# Designing a minibinder against COBW domain-containing protein 2

A site that mixes aromatic rings with charged groups poses two chemical problems at once. A binder has to cover nonpolar surface, and it also has to accommodate neighboring acids and bases that are costly to remove from water. The site considered here, on COBW domain-containing protein 2 from Ecdysozoa, is of this kind. All structures and binding effects described below are computed, not measured.

Target sequence: MGDSDDDCPQLVSSATLTTEDAPSLPSKEGGARSGKVPVSIITGQLGSGKSTLLNYILTEEHSKKIAVILNEFGEGNVEEKSLNVGKEGALYEEWMELRNGCLCCSTKDNGVRAIETLMEKKGKFDYILLETTGLADPSPIASIFWMDDELGSDLYLDSIITLFDGKYGLSALEKQDSSEKVFIKQIACADVILLNKVDLLAGPSEQERVQGQLQAINGSSRIIPTSRGKVDLDLILDLNAYSDFSSVSLPSKLSELPTNPDHLKDISTVTLRYPKAVELKKVELFLQYLLWEKKRLTAQEGMEVWRVKGLITLDDDDSKKVIIQGVHDTYDTYPTNTDTQSESPSLLVIIGKHLVMDELQSAFNRILESS

Starting binder: MIKKVTFLFDLDEKTREVIAKTTYDDGTVYIDKYSESAVRMMMKVSGNTKNQIKDPTKLKGKSIEF

Structure prediction before any mutation:
Amino acid sequence: MGDSDDDCPQLVSSATLTTEDAPSLPSKEGGARSGKVPVSIITGQLGSGKSTLLNYILTEEHSKKIAVILNEFGEGNVEEKSLNVGKEGALYEEWMELRNGCLCCSTKDNGVRAIETLMEKKGKFDYILLETTGLADPSPIASIFWMDDELGSDLYLDSIITLFDGKYGLSALEKQDSSEKVFIKQIACADVILLNKVDLLAGPSEQERVQGQLQAINGSSRIIPTSRGKVDLDLILDLNAYSDFSSVSLPSKLSELPTNPDHLKDISTVTLRYPKAVELKKVELFLQYLLWEKKRLTAQEGMEVWRVKGLITLDDDDSKKVIIQGVHDTYDTYPTNTDTQSESPSLLVIIGKHLVMDELQSAFNRILESS
Amino acid sequence: MIKKVTFLFDLDEKTREVIAKTTYDDGTVYIDKYSESAVRMMMKVSGNTKNQIKDPTKLKGKSIEF
């Protein structure tokens, strides 16, 4: 006897009185992102629970007005989504308002066009969630928020949230097909990993094993166990790109080794540190070598960089801090109004393959200290 | 600092990569491959909005100056 809406919330077009020019601010941050709407990317393998999470957000009462872009190829097959959404009278690219005040749209592509039409409804939403397909590398869509000037003027990437099937997700990583690399990158790019279906695990030791393998790939992400896609939204929204840096003081890897399969041994997370204030141009030079000219940093063959996160203390008059985000070959830097504590070290977290910590740290120091 | 990137070929349609010559302020030169996203990022960082490179499939012989 089910009586709540699940994967297909009632889609209703409503008249909107606020269109362009509405100066609503999505959150109370005082940083360089003032006036911009945060975006989170929801990714994860097919069957990991993305649709259940998104349906929960669209149907539950909460304080945020969230615009959700569903991907037609997301958790369900295309035929199943088409039957549930298209037949209810909503066009895939048409925005519908739901009972809890959220907006919803379905798309067959990466969601950029849906976001563009959503900007005509500024003031009606505080947050955007963008679902990717279960087979998508999130890097290209994540970079749009600093590579596309029009979107970047109104929007910023808050986080990449990866749902991971706690019961079967590791076996998907052990397959030697073309999808394995995409699944690894979904994990590596995550700011938060929702470890779903923990209720199906044999016990706490199995959960700890799964978490350990995820941390071996991505030592910077927060891992939150979940069941049935339910999670406190405060844990996954408004994360700020560097909120996890206060927890980065945790060892990236302890002497207690996780049980990594052989094909994952070259994947790691390294955290570079520098205790003094630095010049932004030198950090950007390091990033450009790291992303484009790796031979300038390391003799190691085959280094790949998938995700970069940083918090940099500048040596200018105000001792400002700058947030760094990067995916693949692109990066963004933006100032922050984090308090006046100038004694915090600069941090740069790098996730990828064949990373040699000592070489990268030495190169970072050398470039930052150059005249 | 990167001074100039000169593209030796067009973007490869299958790999979405291009071979280019990168010259630095100190005169150091590298030849390497860049992805399409890296090329677009280079245009953004250089402030080169002049659109001399409107079509990334036709990069050969063109340059980004920083």

The binder has 66 residues, so every higher residue number belongs to the target. Its first helix lies against the target's W146, M147, W292 and the stretch from D329 to Y331, while its second and third strands meet Y289, W292, E293 and R296. Each variant is made from, and compared with, the best design so far, called the working design.

## The helix and the adjoining strand

The first variant carries K44S. In the binder's helix, K44 rests against the target's W146 and hydrogen bonds to its backbone. The substitution is computed to be strongly unfavorable and is set aside. No reliable bound arrangement emerges, plausibly because serine is too short to make either contact.

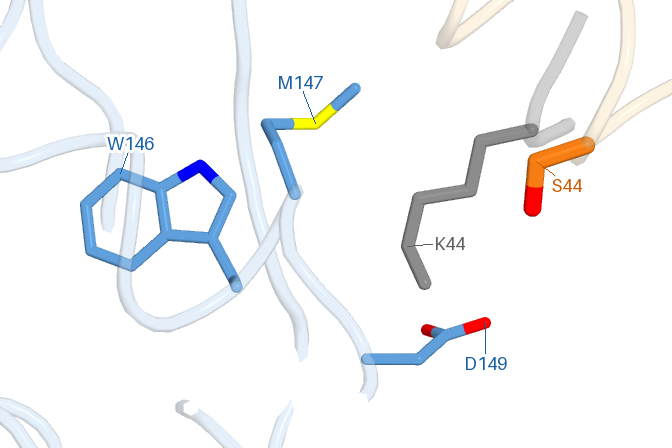
K44S near the target's W146, M147 and D149, with the old side chain in gray, the new one in orange and target residues in blue. Dashes in these pictures mark polar contacts in a single prediction; a bond that most other predictions lack is treated as absent in the text.

The next variant combines Y34L and A38L. Y34, on the third strand, touches W292 and hydrogen bonds to E293, while the helical A38 sits against W292 and D329. The pair underperforms in silico and is dropped. Its placement on the target is uncertain, and either the loss of the tyrosine or crowding by the larger residue at 38 could be responsible.

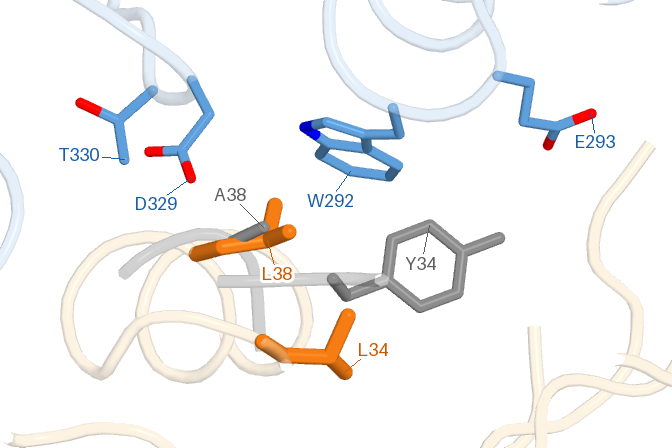
Y34L and A38L beside the target's W292, E293 and D329.

D32N alters a third-strand aspartate whose negative charge lies close to that of the target's E293. This variant is predicted to bind more tightly and becomes the working design. N32 hydrogen bonds to E293, and the binder's I2 also reaches that glutamate, although Y24, Y30 and Y34 give up some packing. The amide probably helps by replacing repulsion with a hydrogen bond donor of nearly the same shape.

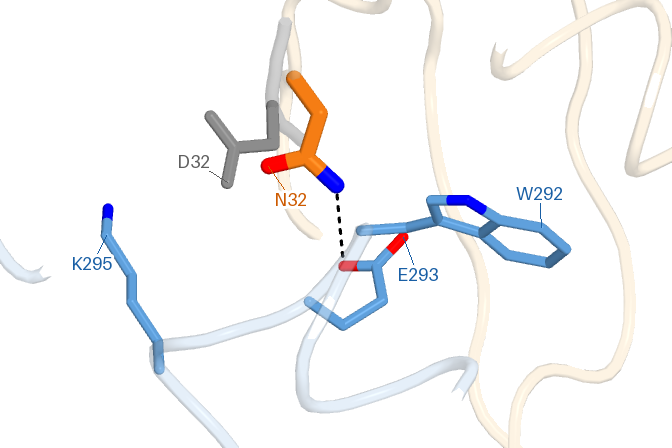
D32N with the target's W292, E293 and K295.

M42V and V45H change the helix together, where M42 contacts the target's W292 and V45 contacts Y331. Predicted binding is much weaker, so neither is kept. V42 still touches W292 and H45 adds a hydrogen bond to Y331, but the binder shifts on the target. The contacts alone do not explain the loss, though valine's poor fit to helices may contribute.

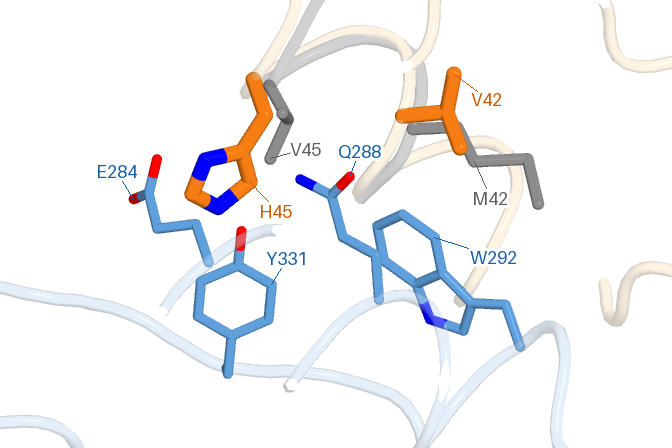
M42V and V45H near the target's Q288, W292 and Y331.

M41E replaces a helical methionine nestled among the target's M147, W292, T330 and Y331. The variant underperforms by a wide margin in silico and is discarded. The modelled complex is too uncertain to show new contacts. A likely reason is that this largely nonpolar pocket offers a carboxylate little in return for the water it must shed.

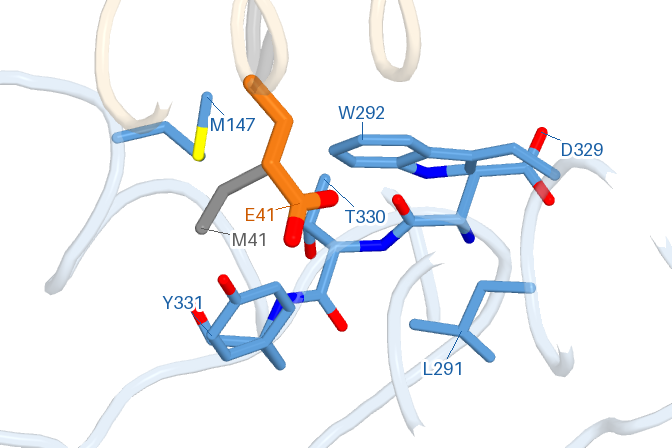
M41E, laid onto the earlier design's pose, among the target's M147, W292, T330 and Y331.

## The second strand, the helix and the loop beyond it

Y24W arrives together with I53L. In the working design, Y24 on the second strand lies against E293 and R296 and hydrogen bonds to E293, whereas the loop residue I53 has no lasting target contact. The combination is computed to be favorable, and both substitutions are carried forward. W24 keeps the tyrosine's contacts and extends to Y289, while L53 stays clear of the target. The binder's Y30 gains a hydrogen bond to R296 as Y34 loses its own to E293. Broader packing across the strands may explain the gain, but the shares of the two substitutions cannot be separated.

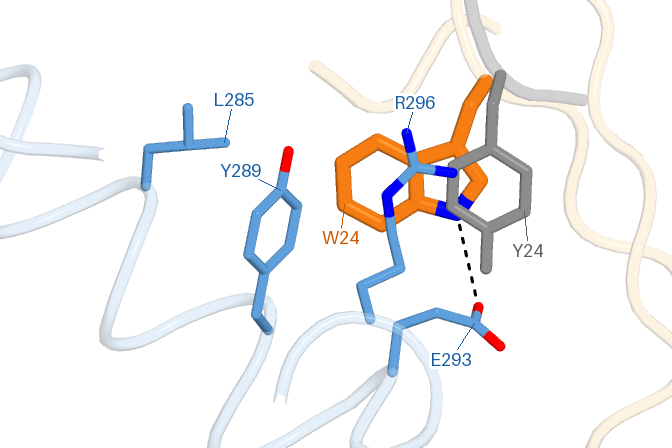
Y24W beside the target's Y289, E293 and R296.

Another pair, W24D and M42E, puts acids in place of the tryptophan spanning Y289, E293 and R296 and the methionine resting on W292. It is predicted to bind far more weakly and is not retained. No dependable docking is found. A charge against the W292 ring could be costly, as could removing the binder's tryptophan, and this variant alone cannot distinguish them.

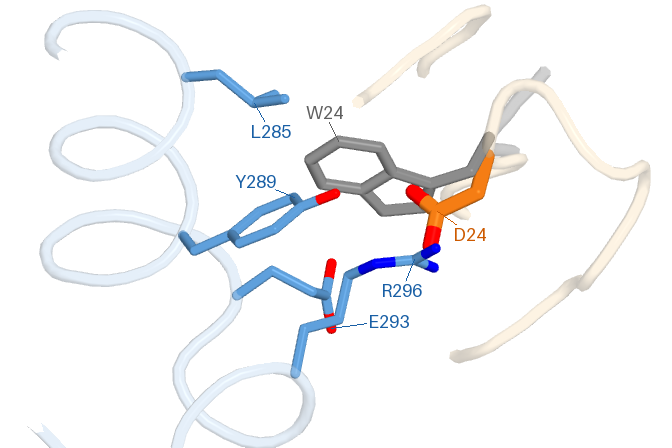
W24D, laid onto the earlier design's pose, near the target's Y289, E293 and R296.

T49L changes a binder loop residue that makes no persistent contact with the target. The computed effect is unfavorable, and threonine stays. L49 does not engage the target either, yet the binder moves, losing the hydrogen bonds from W24 to E293 and from Y30 to R296. The effect is presumably indirect, perhaps through the shape of the loop.

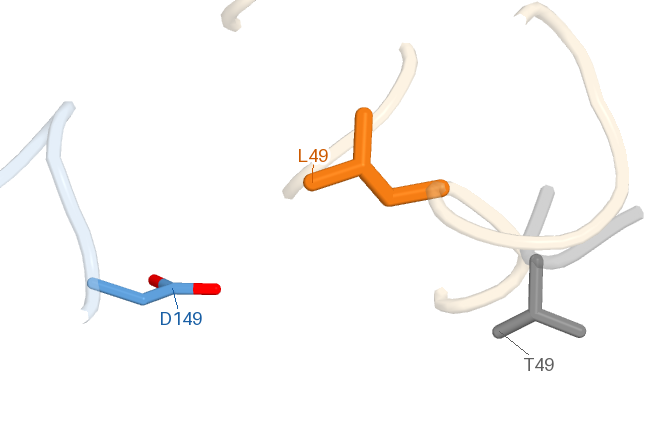
T49L with the target's D149.

## Around the target's E293 and D329

N32D restores the original aspartate where asparagine now hydrogen bonds to E293. In silico this variant underperforms severely, so N32 remains. Like charges are neighbors again, and W24 loses its hydrogen bond to E293, although Y34 regains one. Together with the forward substitution, this supports repulsion as the drawback of aspartate here.

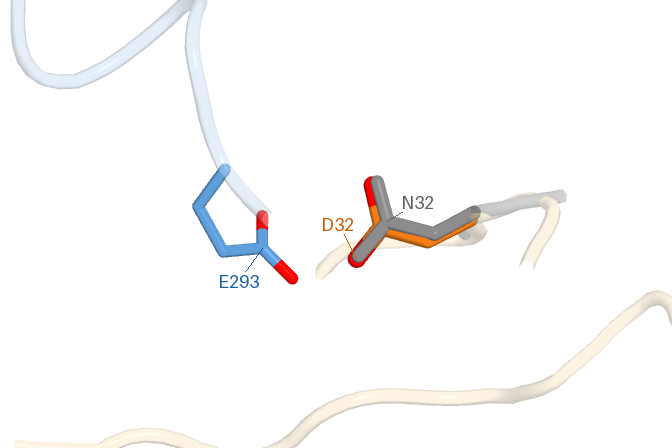
N32D beside the target's E293, with the old binder laid onto the new pose.

S37A removes a hydroxyl on the binder's helix that hydrogen bonds to D329. Predicted binding is essentially unchanged, and the working design keeps serine. A37 settles against the target's H328, and contacts around E293 rearrange. The serine's bond may be worth little more than a bond to water, or the new packing may offset its loss.

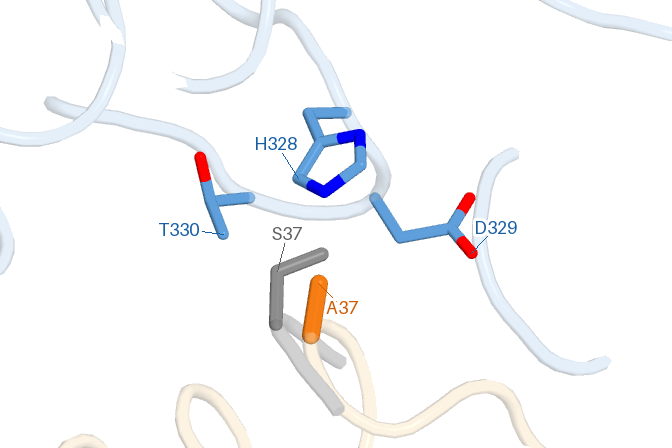
S37A near the target's H328, D329 and T330.

One position along, A38Y replaces the methyl group lying against D329 with an aromatic side chain. The substitution is computed to be highly unfavorable and is rejected. The binder no longer has a well-defined position, which suggests that the helix passes too close to the target here to admit a ring.

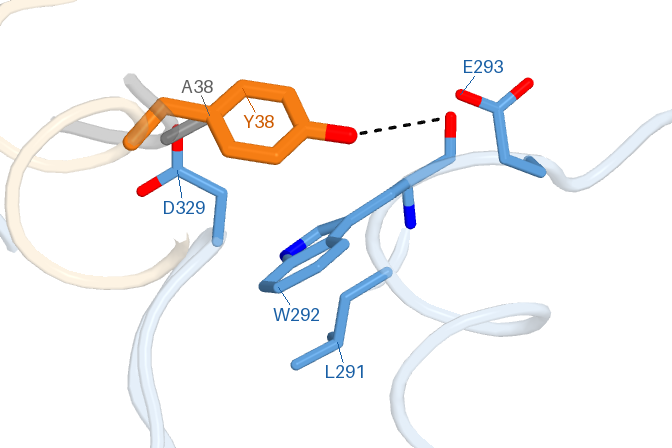
A38Y with the target's L291, W292, E293 and D329.

## The strands facing W292, E293 and R296

W24D is now made alone, removing the indole that covers Y289, E293 and R296 and hydrogen bonds to E293. The variant performs about as well in silico as the working design, which retains W24. D24 forms a salt bridge with R296, while the binder's D26 loses its own, and Y34 renews its contacts with E293. Position 24 apparently accepts either aromatic packing or charge pairing. The earlier loss with W24D and M42E therefore points to M42E, alone or in combination.

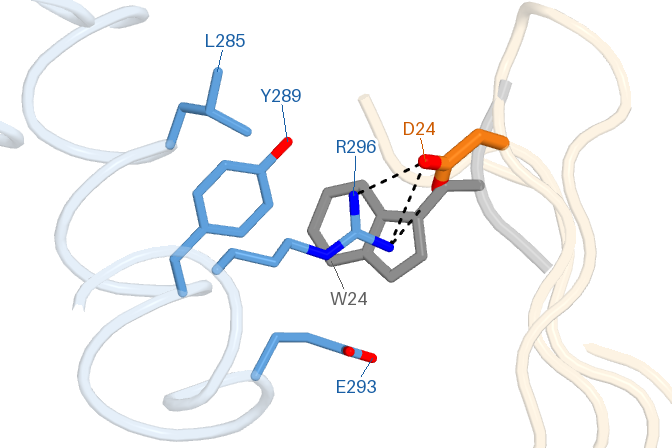
W24D beside the target's Y289, E293 and R296.

Y34L also appears by itself, at a stage when Y34 leans on W292. Its computed effect is neutral, and it is not adopted. L34 only grazes W292, while the binder's M1 picks up contacts with E284, L285 and Q288. The tyrosine seems dispensable, which casts suspicion on A38L in the earlier pair, although the working design has changed since then.

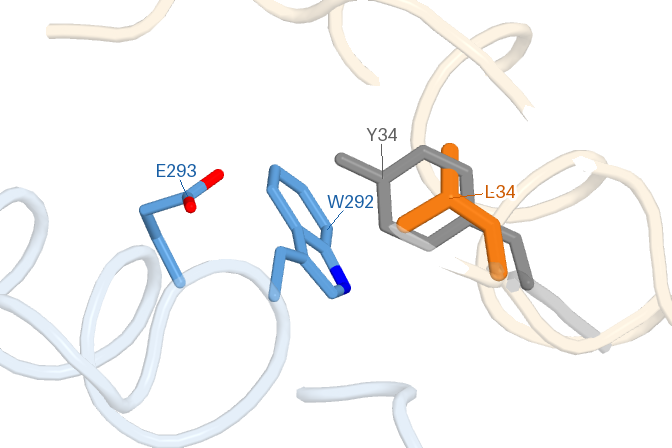
Y34L next to the target's W292 and E293.

T28E substitutes a third-strand threonine that makes only glancing contact with R296. This variant outperforms the working design in silico and takes its place. E28 likewise just brushes R296, so the contacts do not account for the gain. Longer-range attraction between glutamate and arginine is one possibility.

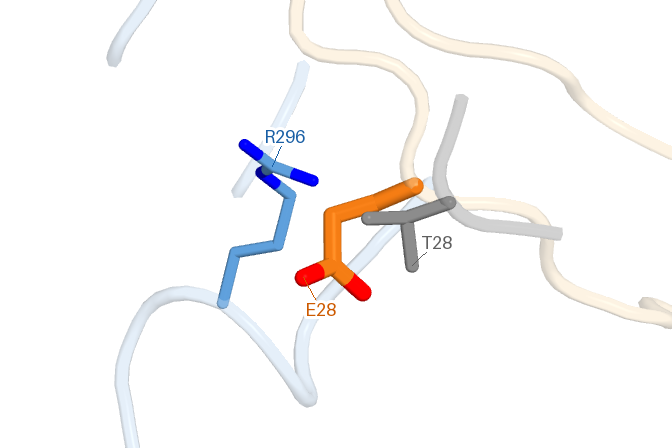
T28E near the target's R296.

N32H puts an imidazole in place of the amide that hydrogen bonds to E293. Much weaker binding is predicted, and asparagine is kept. H32 presses against E293 without a hydrogen bond, and W24 loses its bond to that glutamate too. Avoiding a negative charge thus seems insufficient, and the size and geometry of the donor probably matter as well.

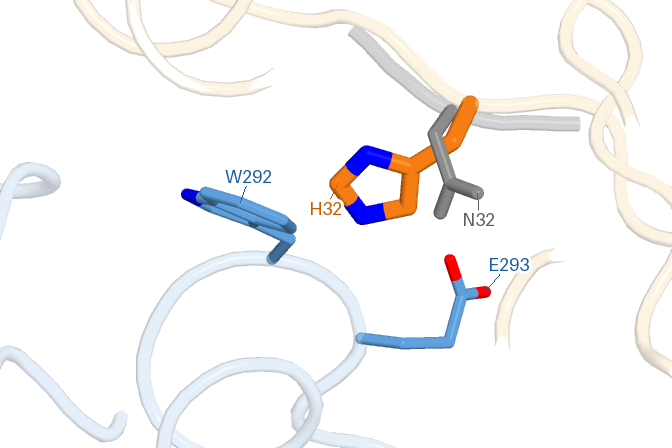
N32H with the target's W292 and E293.

## The interface as a whole

The best design overall carries Y24W, T28E, D32N and I53L. It is predicted to bind far more tightly than the starting binder, and its interface is modelled with confidence.

Final binder: MIKKVTFLFDLDEKTREVIAKTTWDDGEVYINKYSESAVRMMMKVSGNTKNQLKDPTKLKGKSIEF

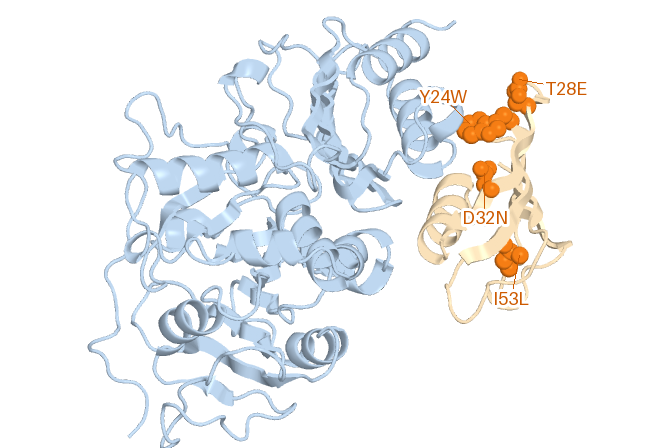
The final complex, with the target in pale blue, the binder in pale orange and side chains that differ from the start as orange spheres.

On the binder's helix, the predictions favor a nonpolar M41 in the pocket formed by the target's M147, W292, T330 and Y331, a long K44 that reaches the W146 backbone, and a small residue at position 38. They also appear to favor M42 against W292, though that evidence comes only from paired substitutions.

On the strands, they favor a compact, neutral hydrogen bond donor, N32, opposite the target's E293, and aromatic or acidic residues around R296, supplied here by W24, D26, E28 and Y30. Binder positions 24, 34 and 37 tolerate some change. The choices to avoid, by these predictions, are aspartate or histidine at 32, bulk at 38, an acid at 41 and probably 42, a short serine at 44, and leucine at loop position 49.